Biochemist: The target is a PemK/MazF family type II toxin from Actinomycetes: MPFSRSVVSLLLRLLGRAGAPRPDVGPRPQRPYLSTTAPTPGASGVGRTVEVDPSRLRGVRLGYAPTPDGDPDPGEVVWTWVPYEEDDGRGKDRPVLVLAVEKSGTVLAVRLSSKEHTGYLPVGIGGWDKDGRPSWVDPERVFRVHPAGMRREGAALERTRYDAVARVLSARYGWR

The starting design is a 74-residue minibinder: MTLREAMEYFLRTGRLPPRGRDRFRDYDDELDDDDYRLLRRGGRELRRIAEREGMSPAEAAEQAYLVLRELRRQ

The predicted pose of the binder on its target:
């Protein structure tokens, strides 16, 4: 059945290009978690993850840093509760890439996705996905994550992948 | 809820479908923030196209879903 030209035109415009990114080929396996009644780290309280406007951040310095004494490193992938875009108090636990450490000890991070979308940046395969699926980051949404609000499992991007992401974000938001 | 079902819901009601509760941990949700962003940006226009071309909500959602799936595969 032929598709409506208007529907095709709309979706091409919404995806932002004639050369749309590769389709999402990842399988959708379930990842069970054991506790369903405990608060998700980062979901509430003083350690709550918040979305920040990256264009208003000042003094952000991106760099694959030496490993600090037990602190999250730029390039590390951690899990935290991430608010939905609607910002209505709801969200879910997701892997995020640590971009930078702030003076207060919080980190700036971007969300990982197992789905490829227009504008997402590829970060390959790593220990953050037990099913070995490739991942991408959404560069348009930046989060501030507290150490008490994250779960660390030792996964990280390699330096060259982090540098590629950092280069794009620095150019997009004027960070240094 | 699947993306096709979410599109049909928007076409029928004019509203974004409700999201899952934050007390459930589900990394591989069928809908993600980008699916909702697409509905928010384009859902009203998709509705106008469906009305203009005489498509039911189910027909328009099916076409939009299949086209999107094909474009994402490219």

How does it sit?

Structural biologist: Binder helices 2 and 3 cover the target's hydrophobic N-terminal helix, from F3 to L15, while an acidic binder loop runs past the target's K92, R111 and K115. All structures and binding effects here are computed estimates, untested by experiment.

Biochemist: What happens with the binder mutations R19E, D22A and Y27F?

Structural biologist: R19 pairs with the target's E86, D22 lies against its W81, and Y27 against its W79 and P95. The modelled interaction gets much weaker, with no reliable placement. E19 may repel target E86, but the three mutations cannot be separated.

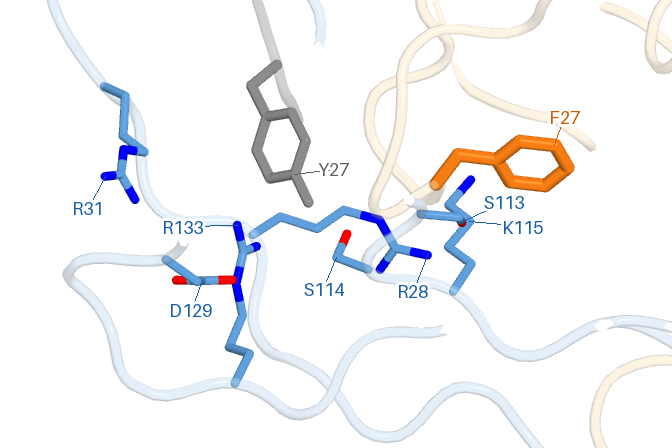
Y27F overlaid on the parent pose near target S113, S114 and K115, with the old side chain gray, the new orange and target residues blue. In every panel, a dashed line is a polar contact in that particular model; the discussion ignores those that don't recur across predictions.

Biochemist: And L31Y, R52K and A64W?

Structural biologist: L31 grazes target K115, R52 hydrogen-bonds to target S6, and A64 hardly reaches target V7 and L11. The modelled interaction strengthens, making this the parent sequence. The binder shifts, and W64 meets target L10, L11 and L14, while Y31 and K52 make little contact. The large ring plausibly covers hydrophobic surface that alanine cannot, though it is not tested alone.

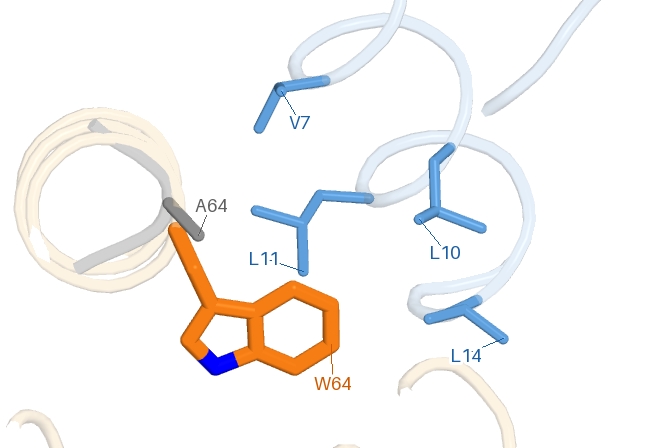
A64W beside target V7, L10, L11 and L14.

Biochemist: What about L3I, E30A and Y31M?

Structural biologist: L3 and Y31 only brush the target, whereas E30 touches its Y84 and E85 and pairs with its R111. This variant's modelled interaction is weaker. The binder moves, A30 just skims target K92, and I3 and M31 find no lasting partner. Losing the salt bridge may contribute.

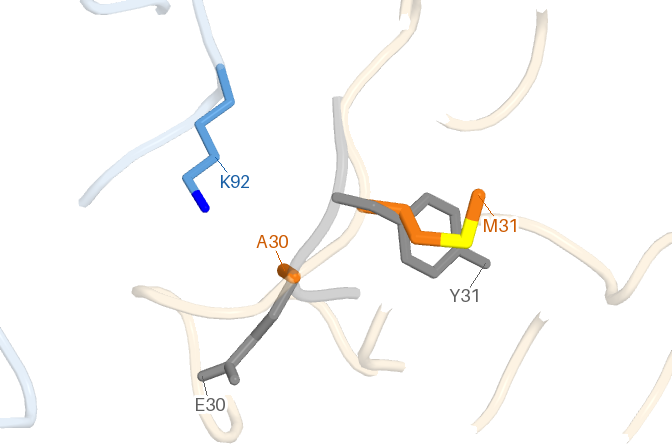
E30A and Y31M with target K92.

Biochemist: D35E by itself?

Structural biologist: D35 forms a salt bridge with target R90. The modelled interaction gets stronger, and E35 joins the parent sequence. It keeps the bridge and also rests against R90, while binder E30 gains a backbone hydrogen bond to that arginine. The extra methylene probably offers better reach with the same charge.

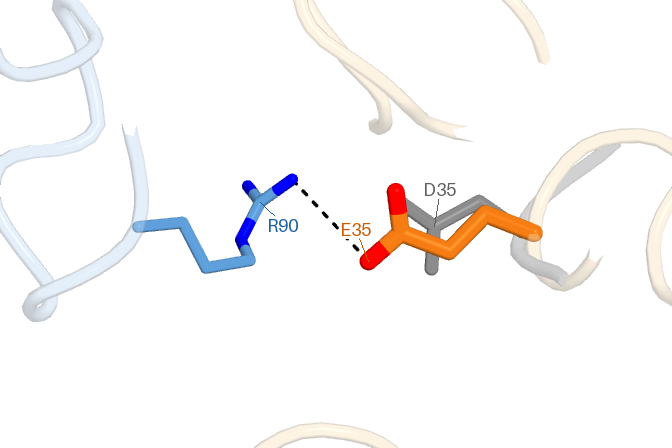
D35E beside target R90.

Biochemist: How do L3F and R4M fare?

Structural biologist: L3 lightly contacts target E86 and R90, and R4 holds E86 by a salt bridge and a backbone hydrogen bond. The modelled interaction weakens sharply, leaving the position uncertain. Methionine cannot supply the charge, and phenylalanine may crowd the site.

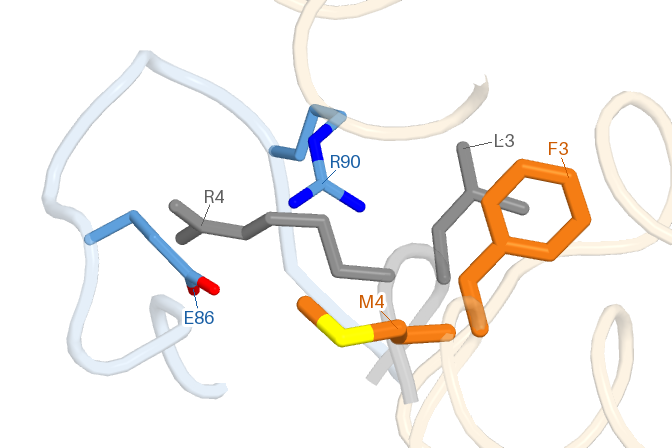
R4M and L3F near target E86 and R90.

Biochemist: Take D29Q with E53H.

Structural biologist: D29 bonds to target K92 through its backbone and pairs with target K115; E53 hydrogen-bonds to target S4 and S6. The result is a stronger modelled interaction, so both mutations carry forward. Q29 keeps just the backbone bond. H53 bonds to the target's M1 backbone and rests on its P2 and F3. Binder D22 and R25 also gain salt bridges to target R133 and D129. Histidine's ring may suit that nonpolar tip, but the credit is shared.

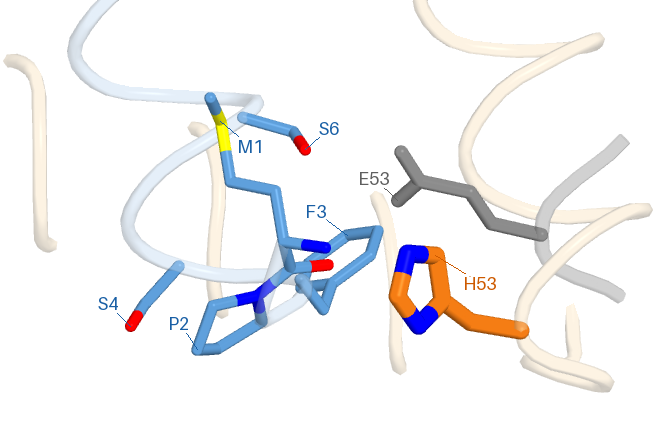
E53H among target M1, P2, F3, S4 and S6.

Biochemist: What of E30R, E45D and I49T?

Structural biologist: E30 pairs with target R111, E45 with target R13, and I49 touches target F3 and S6. The modelled interaction is far weaker, without a dependable pose. Arginine would face positive charges, aspartate shortens the reach, and threonine offers less hydrophobic surface; any could matter.

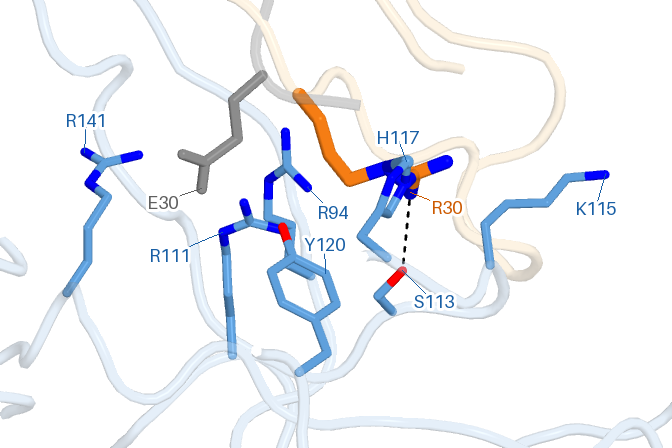
E30R near target R94, R111 and R141.

Biochemist: And D26E, E30A and W64A?

Structural biologist: D26 and E30 pair with target K115 and R111 respectively, and W64 covers target V7 and L11. Much weaker is the modelled result, with no settled arrangement. Stripping side chains from both the charged and hydrophobic patches may be responsible.

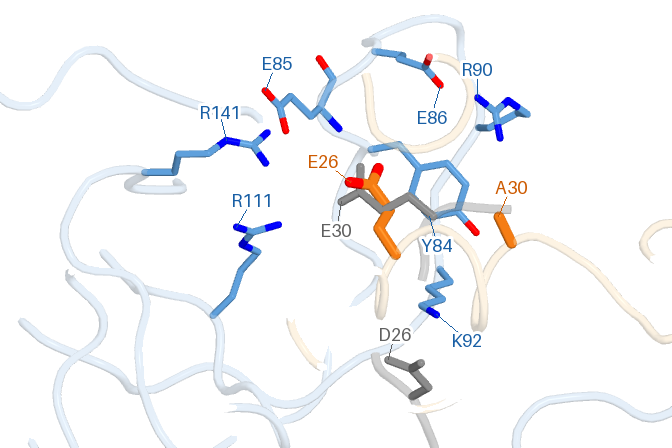
E30A and D26E overlaid on the parent pose near target Y84, K92 and R111.

Biochemist: What do E30D and A60V do?

Structural biologist: E30 has its bridge to target R111, and A60 touches target F3. The modelled interaction drops steeply. V60 still meets F3, but D30 pairs with target R94 instead and loses its bonds to target E85 and R90. Length may matter here as well as charge.

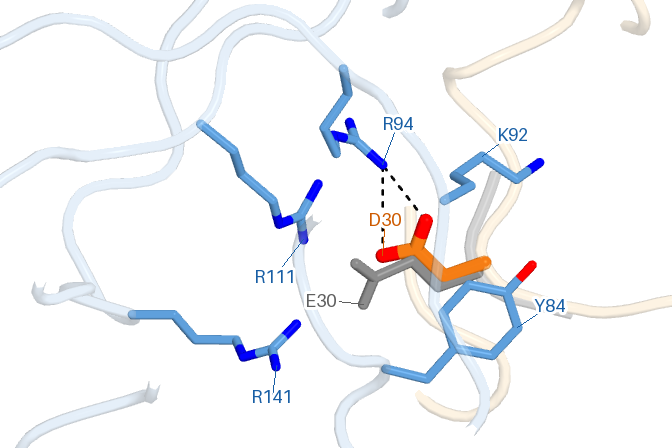
E30D with target Y84, R94 and R111.

Biochemist: How about D28N and V67D?

Structural biologist: D28 pairs with target R94 and hydrogen-bonds to its S113 and H117; V67 nestles among target V7, V8 and L11. The modelled interaction becomes much weaker, and no convincing complex emerges. Burying a charge among hydrophobic residues is probably costly, and asparagine cannot form a salt bridge.

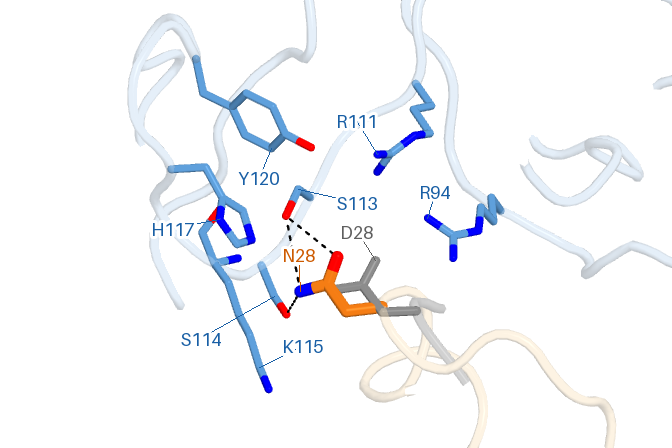
D28N near target R94, S113 and H117.

Biochemist: F24W together with Y31M?

Structural biologist: F24 has no persistent target contact, and Y31 only skims target Y84 and R90. The modelled interaction is greatly weakened and the placement unclear. The contacts do not explain why.

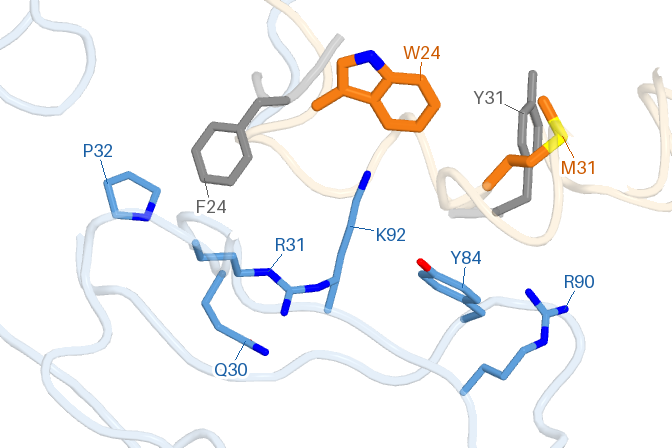
F24W and Y31M overlaid on the parent pose near target P32, Y84 and R90.

Biochemist: What about Y27F with E45L?

Structural biologist: Y27 lies against target W79, R94 and P95, with backbone bonds to K92 and R94. E45 touches target L10 and pairs with its R13. The pair leaves the modelled interaction far weaker. The binder shifts, F27 keeps only some contacts, and L45 meets target L14. Losing the R13 bridge may loosen helix 2, since binder I49 also leaves target F3 and S6.

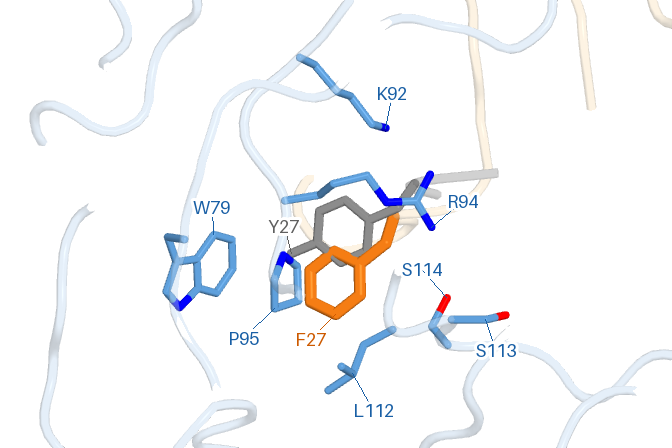
Y27F beside target W79, R94 and P95.

Biochemist: And R4E with E30A?

Structural biologist: These residues pair with target E86 and R111 respectively. The modelled interaction weakens greatly, with no trustworthy pose. Neither bridge can form, and E4 would probably repel E86.

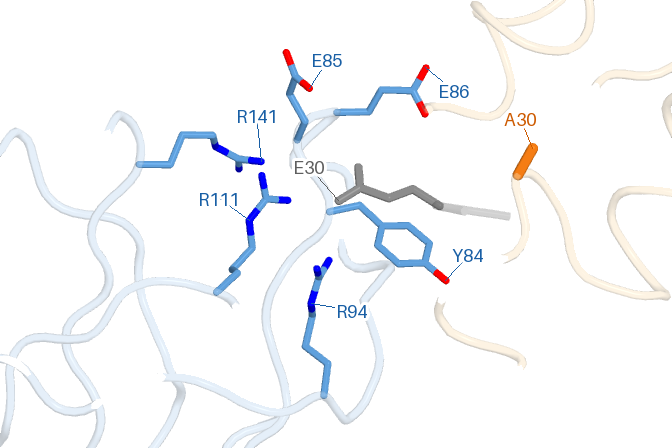
E30A overlaid on the parent pose near target Y84, E85 and R111.

Biochemist: How do T2I and L71I compare?

Structural biologist: T2 rests on target E85 and E86, and L71 on target L11, L12 and L15. A much weaker modelled interaction follows. The binder moves, I2 loses its partners, and I71 misses L15. Isoleucine may be too nonpolar for the acidic site and branch too early to reach along the helix.

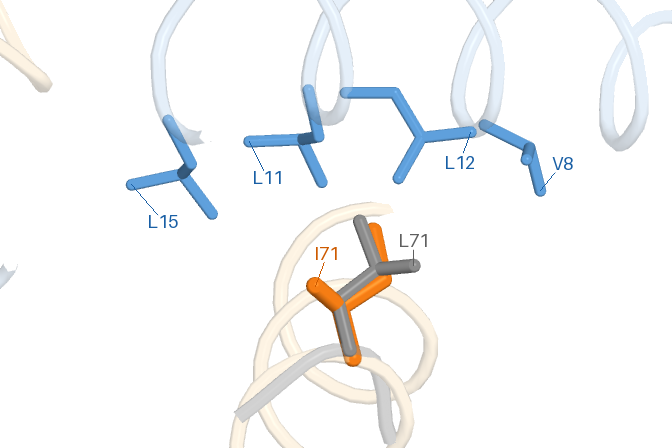
L71I with target V8, L11, L12 and L15.

Biochemist: What happens with E30Q and R69K?

Structural biologist: E30 bridges to target R111 while sitting near its E85, and R69 lies against target D88. The modelled interaction falls a long way. Q30 hydrogen-bonds to E85 but loses the bridge, and K69 scarcely reaches D88. The charge at position 30 may be worth having despite its acidic neighbour.

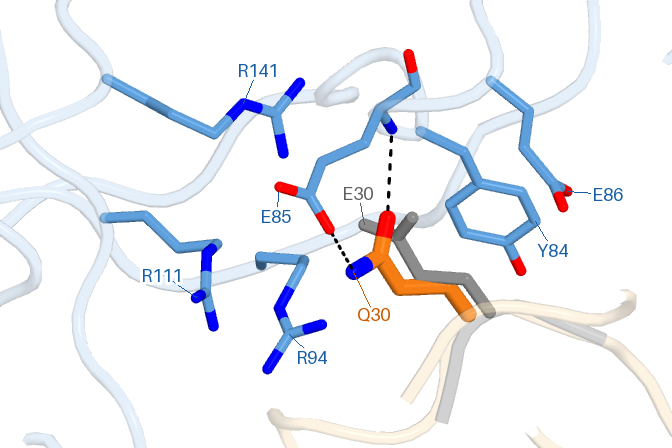
E30Q near target Y84, E85 and R111.

Biochemist: Consider D26K, Y31H and M55E.

Structural biologist: D26 pairs with target K115, Y31 brushes target Y84 and R90, and M55 touches target F3. The modelled interaction gets far weaker, with the binder's location unresolved. Lysine facing lysine, or a carboxylate against phenylalanine, could account for it.

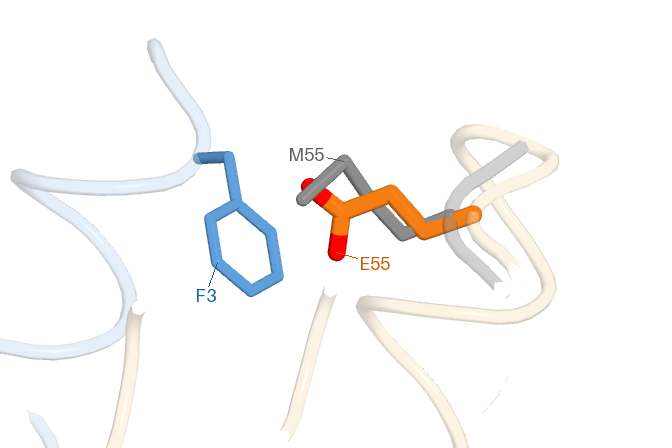
M55E overlaid on the parent pose beside target F3.

Biochemist: And E45D, Y65R and R69E?

Structural biologist: E45 pairs with target R13, Y65 touches target E86 and hydrogen-bonds to D88, and R69 also contacts D88. This gives a much weaker modelled interaction and no credible placement. E69 may repel D88, and D45 may fall short of R13.

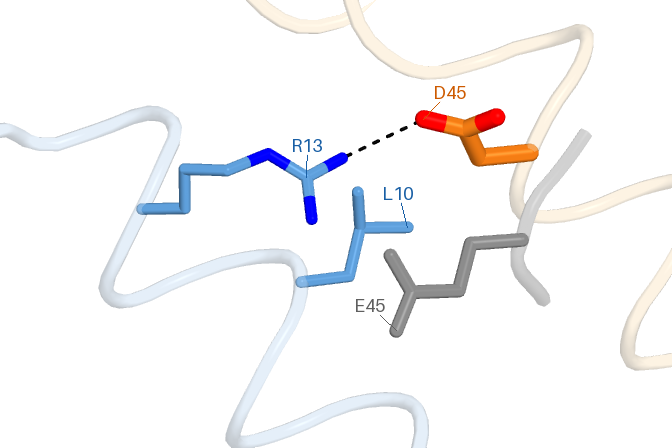
E45D near target L10 and R13.

Biochemist: Which design comes out best overall?

Structural biologist: The one carrying D29Q, L31Y, D35E, R52K, E53H and A64W. Its modelled interaction is far stronger than the starting design's, with a confidently predicted interface. Its sequence is: MTLREAMEYFLRTGRLPPRGRDRFRDYDQEYDDDEYRLLRRGGRELRRIAEKHGMSPAEAAEQWYLVLRELRRQ

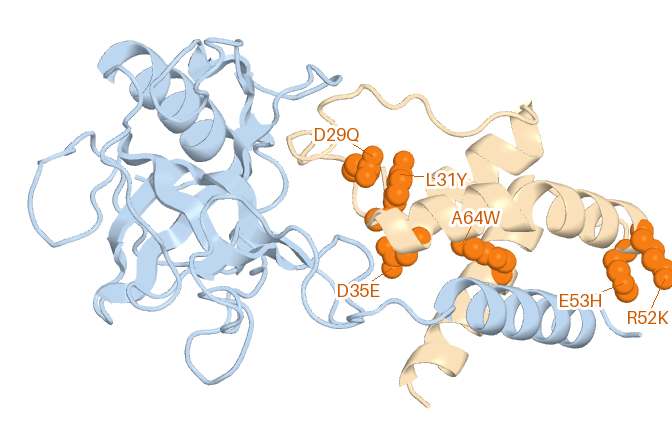
The final complex, with the target pale blue, the binder pale orange and the mutated side chains as orange spheres.

Biochemist: So what does this target want from a binder?

Structural biologist: The predictions favor hydrophobic cover for its N-terminal helix: binder W64, V67 and L71 along target V7 to L15, and I49, H53 and M55 around target F3. They favor acidic binder residues facing its basic ones: D26 to K115, D28 to R94, E30 to R111, E35 to R90 and E45 to R13. Glutamate's reach seems useful at the last three. Binder Y27 supplies a ring against target W79 and P95, while binder R4 and R69 suit target E86 and D88.

They disfavor removing or reversing those paired charges, shortening the glutamates, and putting charges into the hydrophobic patch. Only D35E is tested alone, so the other preferences are inferences from combined mutations.